# A nanobody against a Moumouvirus FNIp repeat protein

A tryptophan on a surface loop is the landmark of this site, joined by a second tryptophan, several tyrosines and an arginine. The target is an FNIp repeat-containing protein from an unclassified Moumouvirus, and the binder is a 114-residue nanobody. Every structure and every effect on binding described here is computed, and none is measured.

Target sequence: MYDYNKIKNLPYYSRFKYIKYEACDANIPNNITHLEFGWYFNQPIEGCIPDSVTHLTFGSYFNKPIKGCIFNSVIHLTFGWCFNRPIEGCIPNSVTHLRFGYRFNKPIKECIPNSIIHLTLEENFYEENEKYINPNIIIKTY

Starting nanobody: QVQLQESGGGLVQAGGSLRLSCAASGSISRLDIMGWYRQAPGKQREFVAISTLEETRYAGSVKGRFTISRDNAKNTVYLQMNSLEPEDTAVYYCNVMTRKGDYWGQGTQVTVSA

Structure prediction before any mutation:
């Protein structure tokens, strides 16, 4: 896996298969596969996430709406500490690894796709919502 | 509810040091974010430092001079302020971000004289 800033100016940039990028704003380069929004990033993201992204991580302060923003390329999805927006219809059926942040307390009934294998979430929220979570999912609490 | 009490402010000469403390009462988790902000007269409140479970972060203007630390057993966050400058003069506020809400202390005055 290659850091975007180390390869962005190379003549064969389009041939790199696994490109990591840390975003401080909504202007994301093409071909990014591992996208991490910075710790303070809290801007609208409609239309900004490339369909090459397979690993998507939001930073601690992100708390903007996400409906229609996350493509079916995403396999690993991590929300940060502050994220607490409704998620109905927002998580693609491609996602296998999902993490909710500490403040997340929105309804999850019928929001967790059947593709999820690993779910990480805060312990009390898990206990309150266990009945809505497929028992086959591997749970990690914090 | 969480209540916050700052202490340790005062008057100090430029180049000197102070240590601020903020004791939290109520339910505080090690996952909560604790930090320090400051407000100089006529200015907006600004970020100084935060402590999370995994890391500490500082405003650029204080990095290398200030150190945040946290004692989870005492529900207390500290700000060690070294090499103080007159521009550090402000009311310093403790902040705790919990799962359920954000809480602020009443503030402690720090005055740095030339």
């Amino acid at each position: 896996m290659y850091d975007y800033n180390k390869i962005k100016n190379l003549p064969y940039y389009s041939r790199f298969k696994y490109i990591k990028y840390e975003a401080c704003d909504a202007n994301i380069p093409n071909n990014i596969t591992h996208l991490e929004f910075g710790w303070y990033f809290n801007q609208p993201i409609e239309g900004c996430i490339p369909d090459s992204v397979t690993h998507l991580t939001f930073g601690s302060y992100f708390n903007k709406p996400i409906k229609g923003c996350i493509f079916n390329s995403v396999i690993h999805l991590t929300f940060g500490w502050c994220f607490n927006r409704p998620i109905e219809g927002c998580i693609p059926n491609s996602v296998t690894h999902l993490r909710f942040g500490y403040r997340f307390n929105k309804p999850i009934k019928e929001c967790i796709p059947n593709s999820i294998i690993h779910l990480t979430l805060e312990e009390n929220f898990y206990e309150e919502n266990e009945k809505y979570i497929n028992p086959n999912i591997i749970i990690k609490t914090y | 509810q969480v209540q916050l009490q700052e202490s340790g402010g005062g008057l100090v000469q430029a180049g000197g040091s102070l240590r601020l403390s903020c004791a939290a009462s109520g339910s505080i988790s090690r996952l909560d974010i604790m930090g320090w902000y400051r407000q100089a007269p006529g200015k907006q409140r600004e970020f100084v430092a935060i402590s999370t479970l995994e890391e500490t972060r500082y405003a650029g203007s204080v990095k290398g001079r200030f150190t945040i630390s946290r004692d989870n057993a005492k529900n207390t966050v500290y700000l060690q302020m070294n090499s103080l400058e007159p521009e550090d003069t402000a009311v310093y506020y403790c902040n705790v971000m919990t799962r359920k809400g954000d809480y602020w202390g009443q503030g402690t005055q720090v005055t740095v004289s030339a």

Residues are numbered sequentially along each chain, not by an antibody scheme. In the starting model, all three of the nanobody's binding loops reach the target. In CDR1, L31 makes a backbone hydrogen bond to the landmark tryptophan, target W81, and rests against target Y102 and Y142. Binder D32 hydrogen-bonds to target Y102, and binder I33 lies against W81. In CDR2, I50 and R57 meet target W39.

In CDR3, M97 touches target W81, while T98 and D102 hold target R103 through a backbone hydrogen bond and a salt bridge, respectively. Binder R99 lies along target Y102, hydrogen-bonds to its backbone and pairs with target E122.

Each mutant is built on the best design so far, the incumbent, and compared with it.

## 1. S29→A/L31→I

The CDR1 mutant S29→A/L31→I scores far below the starting design, which remains the incumbent. Binder S29 only grazes target Y102, whereas L31 engages target W81, Y102 and Y142. The mutant cannot be placed reliably on the target, so its contacts are unknown. Isoleucine branches closer to the backbone than leucine and may fit the two tyrosines poorly, but the loss of the serine hydroxyl could also matter.

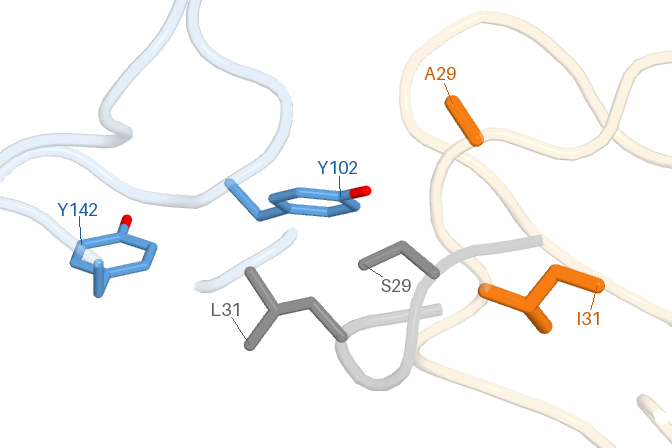
S29→A/L31→I is laid onto the earlier design's pose near target Y102 and Y142, with old side chains in gray, new ones in orange and target residues in blue. Here and below, any dashes link polar atoms that lie close in one sampled model; the text goes by what most predictions agree on, which may be fewer bonds.

## 2. S29→V/D32→M

S29→V/D32→M is predicted to weaken binding greatly and is discarded. Both original CDR1 residues are polar and meet target Y102, S29 lightly and D32 through a hydrogen bond. No trustworthy bound arrangement emerges with the hydrophobic replacements. Losing the aspartate's hydrogen bond is a plausible cause, though it cannot be separated from the added bulk of valine.

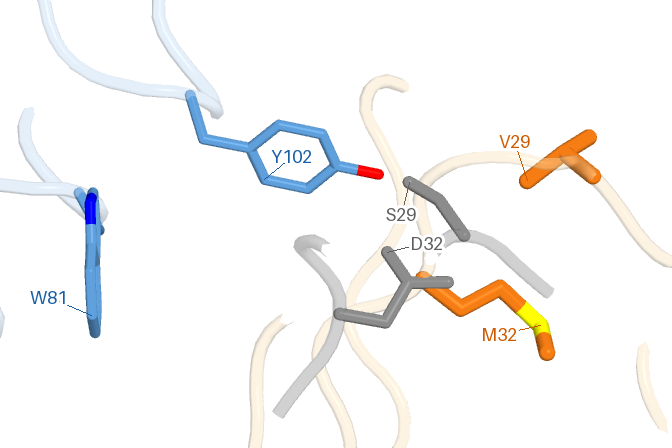
S29→V/D32→M is shown with target W81 and Y102.

## 3. I33→P

The single change I33→P scores far below the incumbent and is dropped. The isoleucine lies against target W81, while the proline mutant has no dependable position on the target. Proline restricts the backbone and removes an amide hydrogen, so it may distort the end of CDR1 as well as offering less surface to the tryptophan.

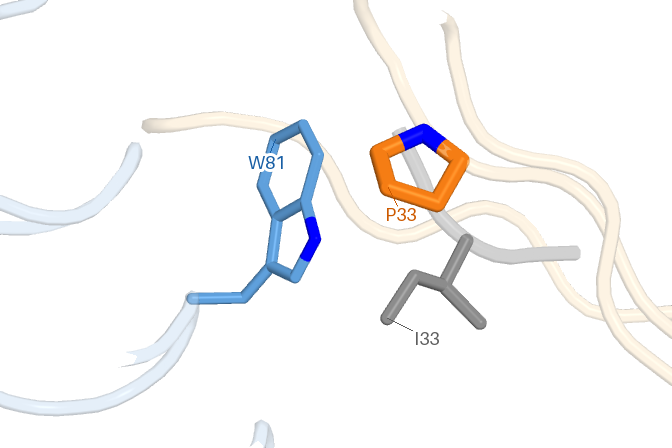
I33→P is shown beside target W81.

## 4. I50→F/G101→D

I50→F/G101→D is predicted to strengthen binding, and this mutant becomes the incumbent. In CDR2, I50 touches only target W39, while F50 reaches both W39 and Y61, as suits a broad ring among aromatic neighbours. In CDR3, G101 just brushes target R103, while D101 makes a backbone hydrogen bond to it.

Elsewhere, binder framework residue F47 gains contact with target W39, and binder E55 gains a hydrogen bond to target S60. Both changes add contacts, so this mutant alone cannot divide the credit.

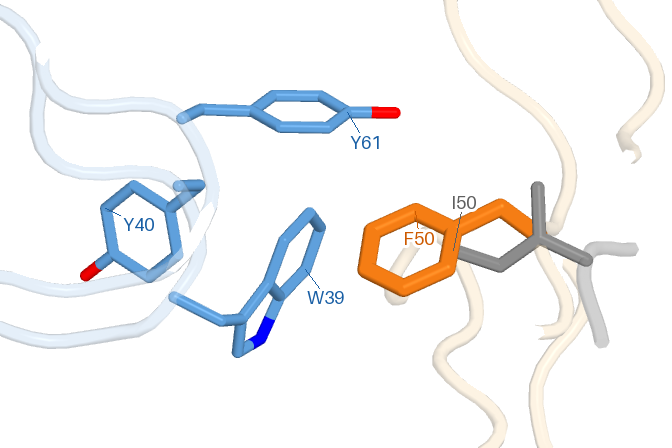
I50→F is shown with target W39, Y40 and Y61.

## 5. M97→W/T98→Y

With M97→W/T98→Y, predicted binding weakens sharply, and the incumbent stays. In the incumbent, binder M97 nestles among target Y61, W81 and R103, and T98 makes a backbone hydrogen bond to R103. The mutant's placement is too uncertain to assign contacts. Two large adjacent rings may crowd this part of CDR3 or alter its shape.

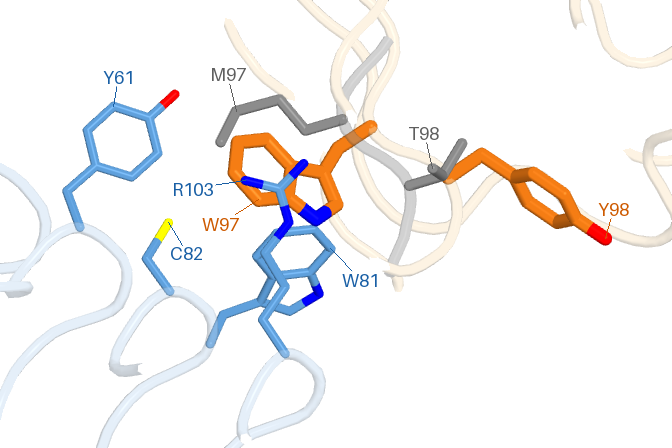
M97→W/T98→Y is laid onto the earlier design's pose, with target Y61, W81, C82 and R103.

## 6. L31→Y/T98→L

L31→Y/T98→L scores far below the incumbent and is not kept. The changes fall in separate loops, replacing the CDR1 leucine that meets target W81, Y102 and Y142 and the CDR3 threonine that bonds to target R103. No convincing complex is predicted. Backbone hydrogen bonds can survive a substitution, but new side chains may shift the loops that present them. Either change could be responsible.

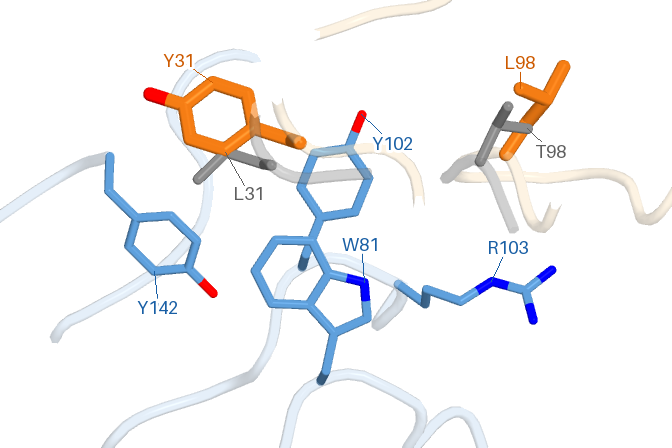
L31→Y/T98→L is shown with target W81, Y102, R103 and Y142.

## 7. M97→W

On its own, M97→W is predicted to weaken binding, so the methionine stays. The tryptophan keeps contact with target Y61 and W81 and reaches C82, but gives up R103. The effects spread: binder F47 moves from target W39 to Y40, binder F50 loses target Y61, and binder E55 loses its bond to target S60.

The bulky ring seems to fit only by displacing other parts of the interface. The loss is smaller than in mutant 5, which suggests that T98→Y adds a cost there.

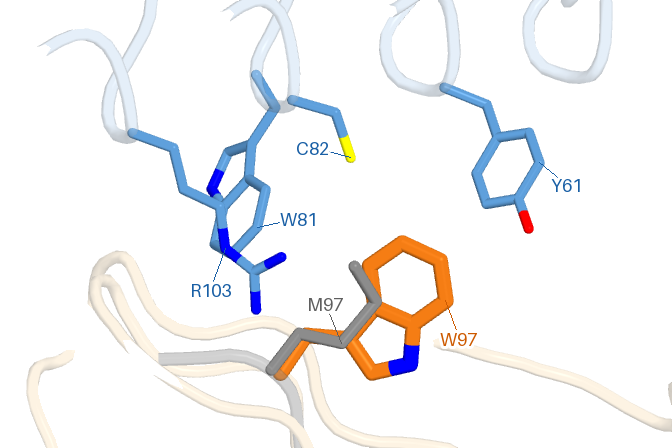
M97→W is shown among target Y61, W81, C82 and R103.

## 8. M97→E

M97→E scores below the incumbent and is set aside. The glutamate still lies against target Y61 and W81 and adds a hydrogen bond to Y61, which binder I33 now touches too. The methionine's contact with target R103 disappears, and no salt bridge replaces it despite the opposite charges. The new contacts probably fail to repay the cost of taking a carboxylate out of water and placing it among aromatic rings.

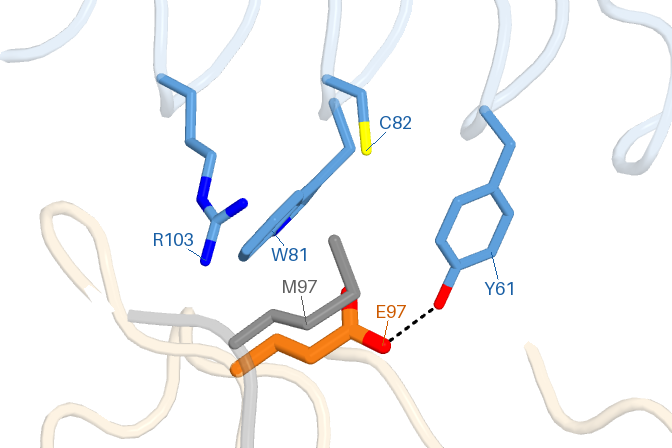
M97→E is shown among target Y61, W81, C82 and R103.

## 9. I33→M

I33→M is predicted to strengthen binding greatly, and it joins F50 and D101 in the new incumbent. Where isoleucine meets only target W81, methionine spans W81 and Y61. Binder T52 in CDR2 also comes into contact with W81. The gain belongs to this one change, probably because a longer, unbranched, flexible side chain can follow the surfaces of both rings.

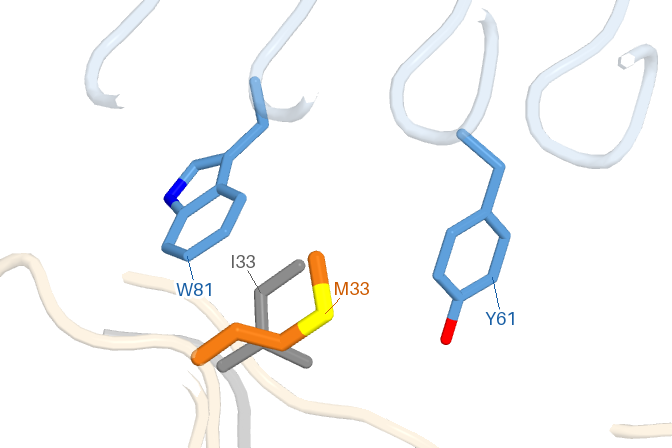
I33→M is shown with target Y61 and W81.

## 10. E55→A/D101→E

The mutant E55→A/D101→E scores below the incumbent, and neither change is carried forward. Alanine at CDR2 position 55 loses the hydrogen bond to target S60 and finds no lasting contact in its place. Binder E101 retains the backbone hydrogen bond to target R103. The contacts point to position 55 as the likelier source of the loss, although neither change is tested alone.

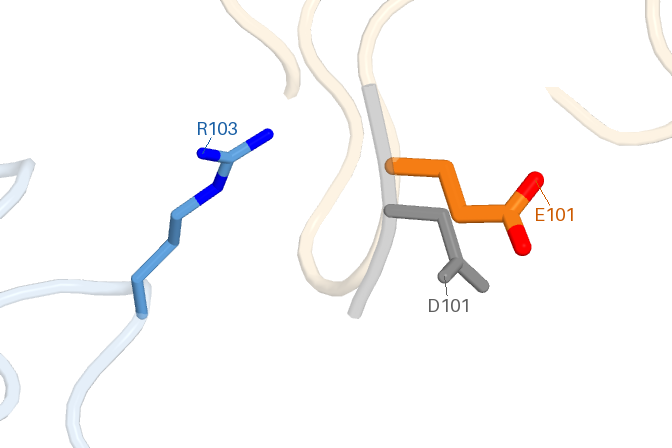
D101→E is shown beside target R103.

## 11. D101→S

D101→S leaves predicted binding about the same, and the incumbent keeps D101. Serine makes the same backbone hydrogen bond to target R103 as aspartate, so a negative charge appears unnecessary here. Aspartate, glutamate and serine all support this bond, as expected of an interaction that depends mainly on the path of the main chain.

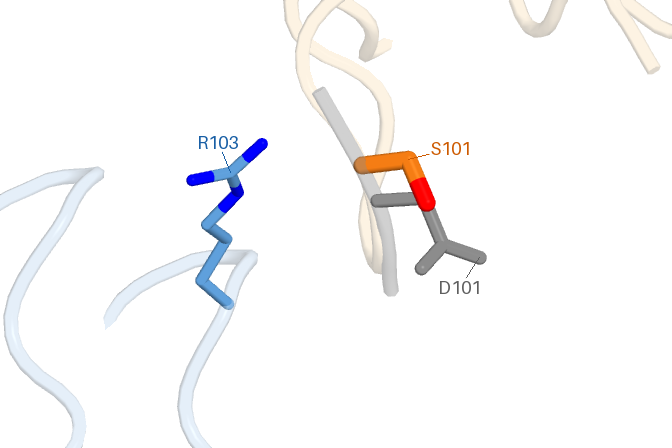
D101→S is shown beside target R103.

## 12. L31→Y/F50→E

L31→Y/F50→E is predicted to weaken binding by a wide margin, and the incumbent stands. Binder Y31 keeps the leucine's contacts with target W81, Y102 and Y142. Binder E50 stays against target W39 and Y61 and hydrogen-bonds to both, as well as to Y40.

Around them, binder S29 gains a hydrogen bond to target Y102, F47 shifts from target W39 to Y40, and T52 shifts from target W81 to W39. Binder framework residue Y37 loses a hydrogen bond to target Y61. As in mutant 8, a carboxylate among aromatic rings may cost more than its hydrogen bonds return. However, L31→Y also appears in the poorly scoring mutant 6 and may share the blame.

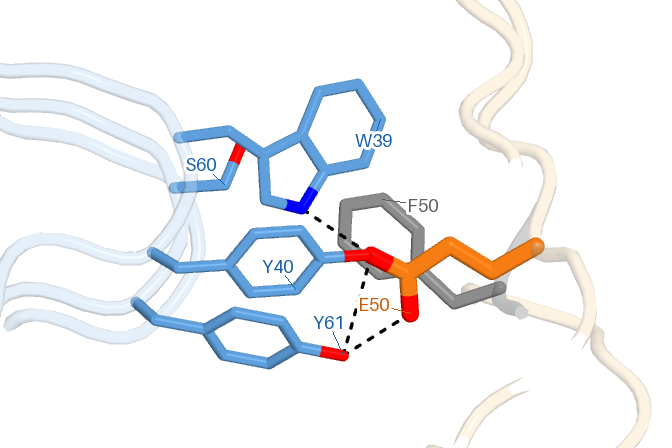
F50→E is shown with target W39, Y40, S60 and Y61.

## 13. M97→Q/D102→W

The CDR3 pair M97→Q/D102→W scores far below the incumbent and is discarded. Glutamine keeps the methionine's contact with target W81 but not with R103. Tryptophan replaces the aspartate's salt bridge to R103 with only a glancing touch, and binder D101 loses its backbone hydrogen bond to the same arginine. This broad retreat from R103 is a likely explanation, though each change's share is unknown.

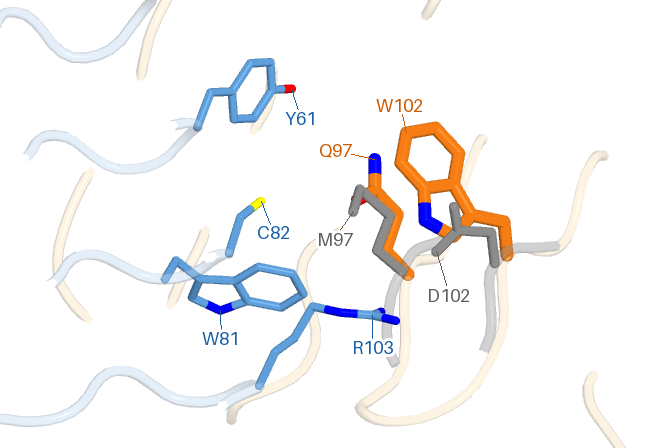
M97→Q/D102→W is shown with target Y61, W81, C82 and R103.

## 14. M33→S

Predicted binding weakens with M33→S, so the methionine is retained. Serine still touches target W81 but no longer reaches Y61. This agrees with mutant 9: position 33 seems to benefit from a nonpolar side chain long enough to cover both rings.

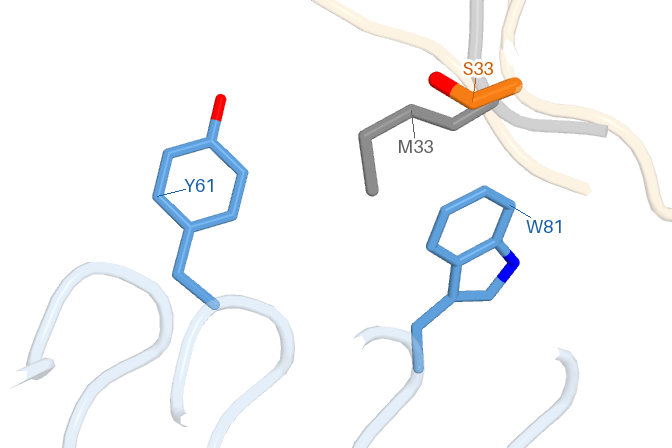
M33→S is shown with target Y61 and W81.

## 15. F50→I/R57→K

F50→I/R57→K scores below the incumbent, which is left unchanged. Returning binder position 50 to isoleucine preserves contact with target W39 and loses Y61, while lysine at 57 rests against W39 as arginine does. The result supports the idea that the phenylalanine's reach matters, although a cost from R57→K cannot be excluded.

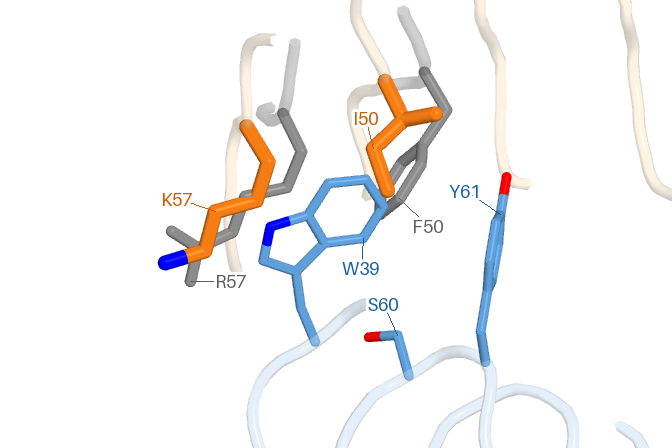
F50→I/R57→K is shown with target W39, S60 and Y61.

## The final design

The best design is mutant 9, which carries I33→M/I50→F/G101→D relative to the start. It scores far above the starting nanobody, and its interface is predicted with confidence.

Final sequence: QVQLQESGGGLVQAGGSLRLSCAASGSISRLDMMGWYRQAPGKQREFVAFSTLEETRYAGSVKGRFTISRDNAKNTVYLQMNSLEPEDTAVYYCNVMTRKDDYWGQGTQVTVSA

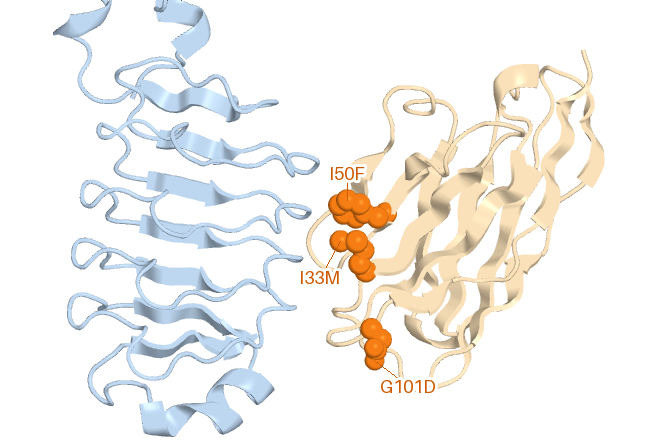
The whole final complex is shown with the target in pale blue, the binder in pale orange and the side chains of I33→M/I50→F/G101→D as orange spheres.

## What this target wants from a binder

The predictions favor well-fitted nonpolar side chains across target W39, Y61 and W81. The clearest preference is for a long, flexible methionine at binder position 33, spanning Y61 and W81. Phenylalanine at 50 similarly spans W39 and Y61, though its support comes only from paired changes. At 97, methionine is favored over both bulky tryptophan and charged glutamate, neither of which keeps contact with target R103. Binder Y37, F47, T52 and R57 complete the cover of these rings.

Polar contacts surround that patch. Target R103 takes a salt bridge from binder D102 and backbone hydrogen bonds from positions 98 and 101, with serine serving about as well as aspartate at 101. Binder E55 bonds to target S60, binder E54 pairs with target R99, and binder R99 pairs with target E122 while bonding to the backbone of target Y102 and F104. Binder L31 and D32 also meet target Y102, and every mutant that alters either scores far lower, always alongside a second change.

The predictions disfavor proline or a short polar residue at 33, added bulk at 97 and 98, carboxylates against the aromatic patch, and changes that loosen the hold on target R103. Extra hydrogen bonds alone do not ensure stronger predicted binding. The favored design reaches further across the target's rings while keeping its existing polar contacts.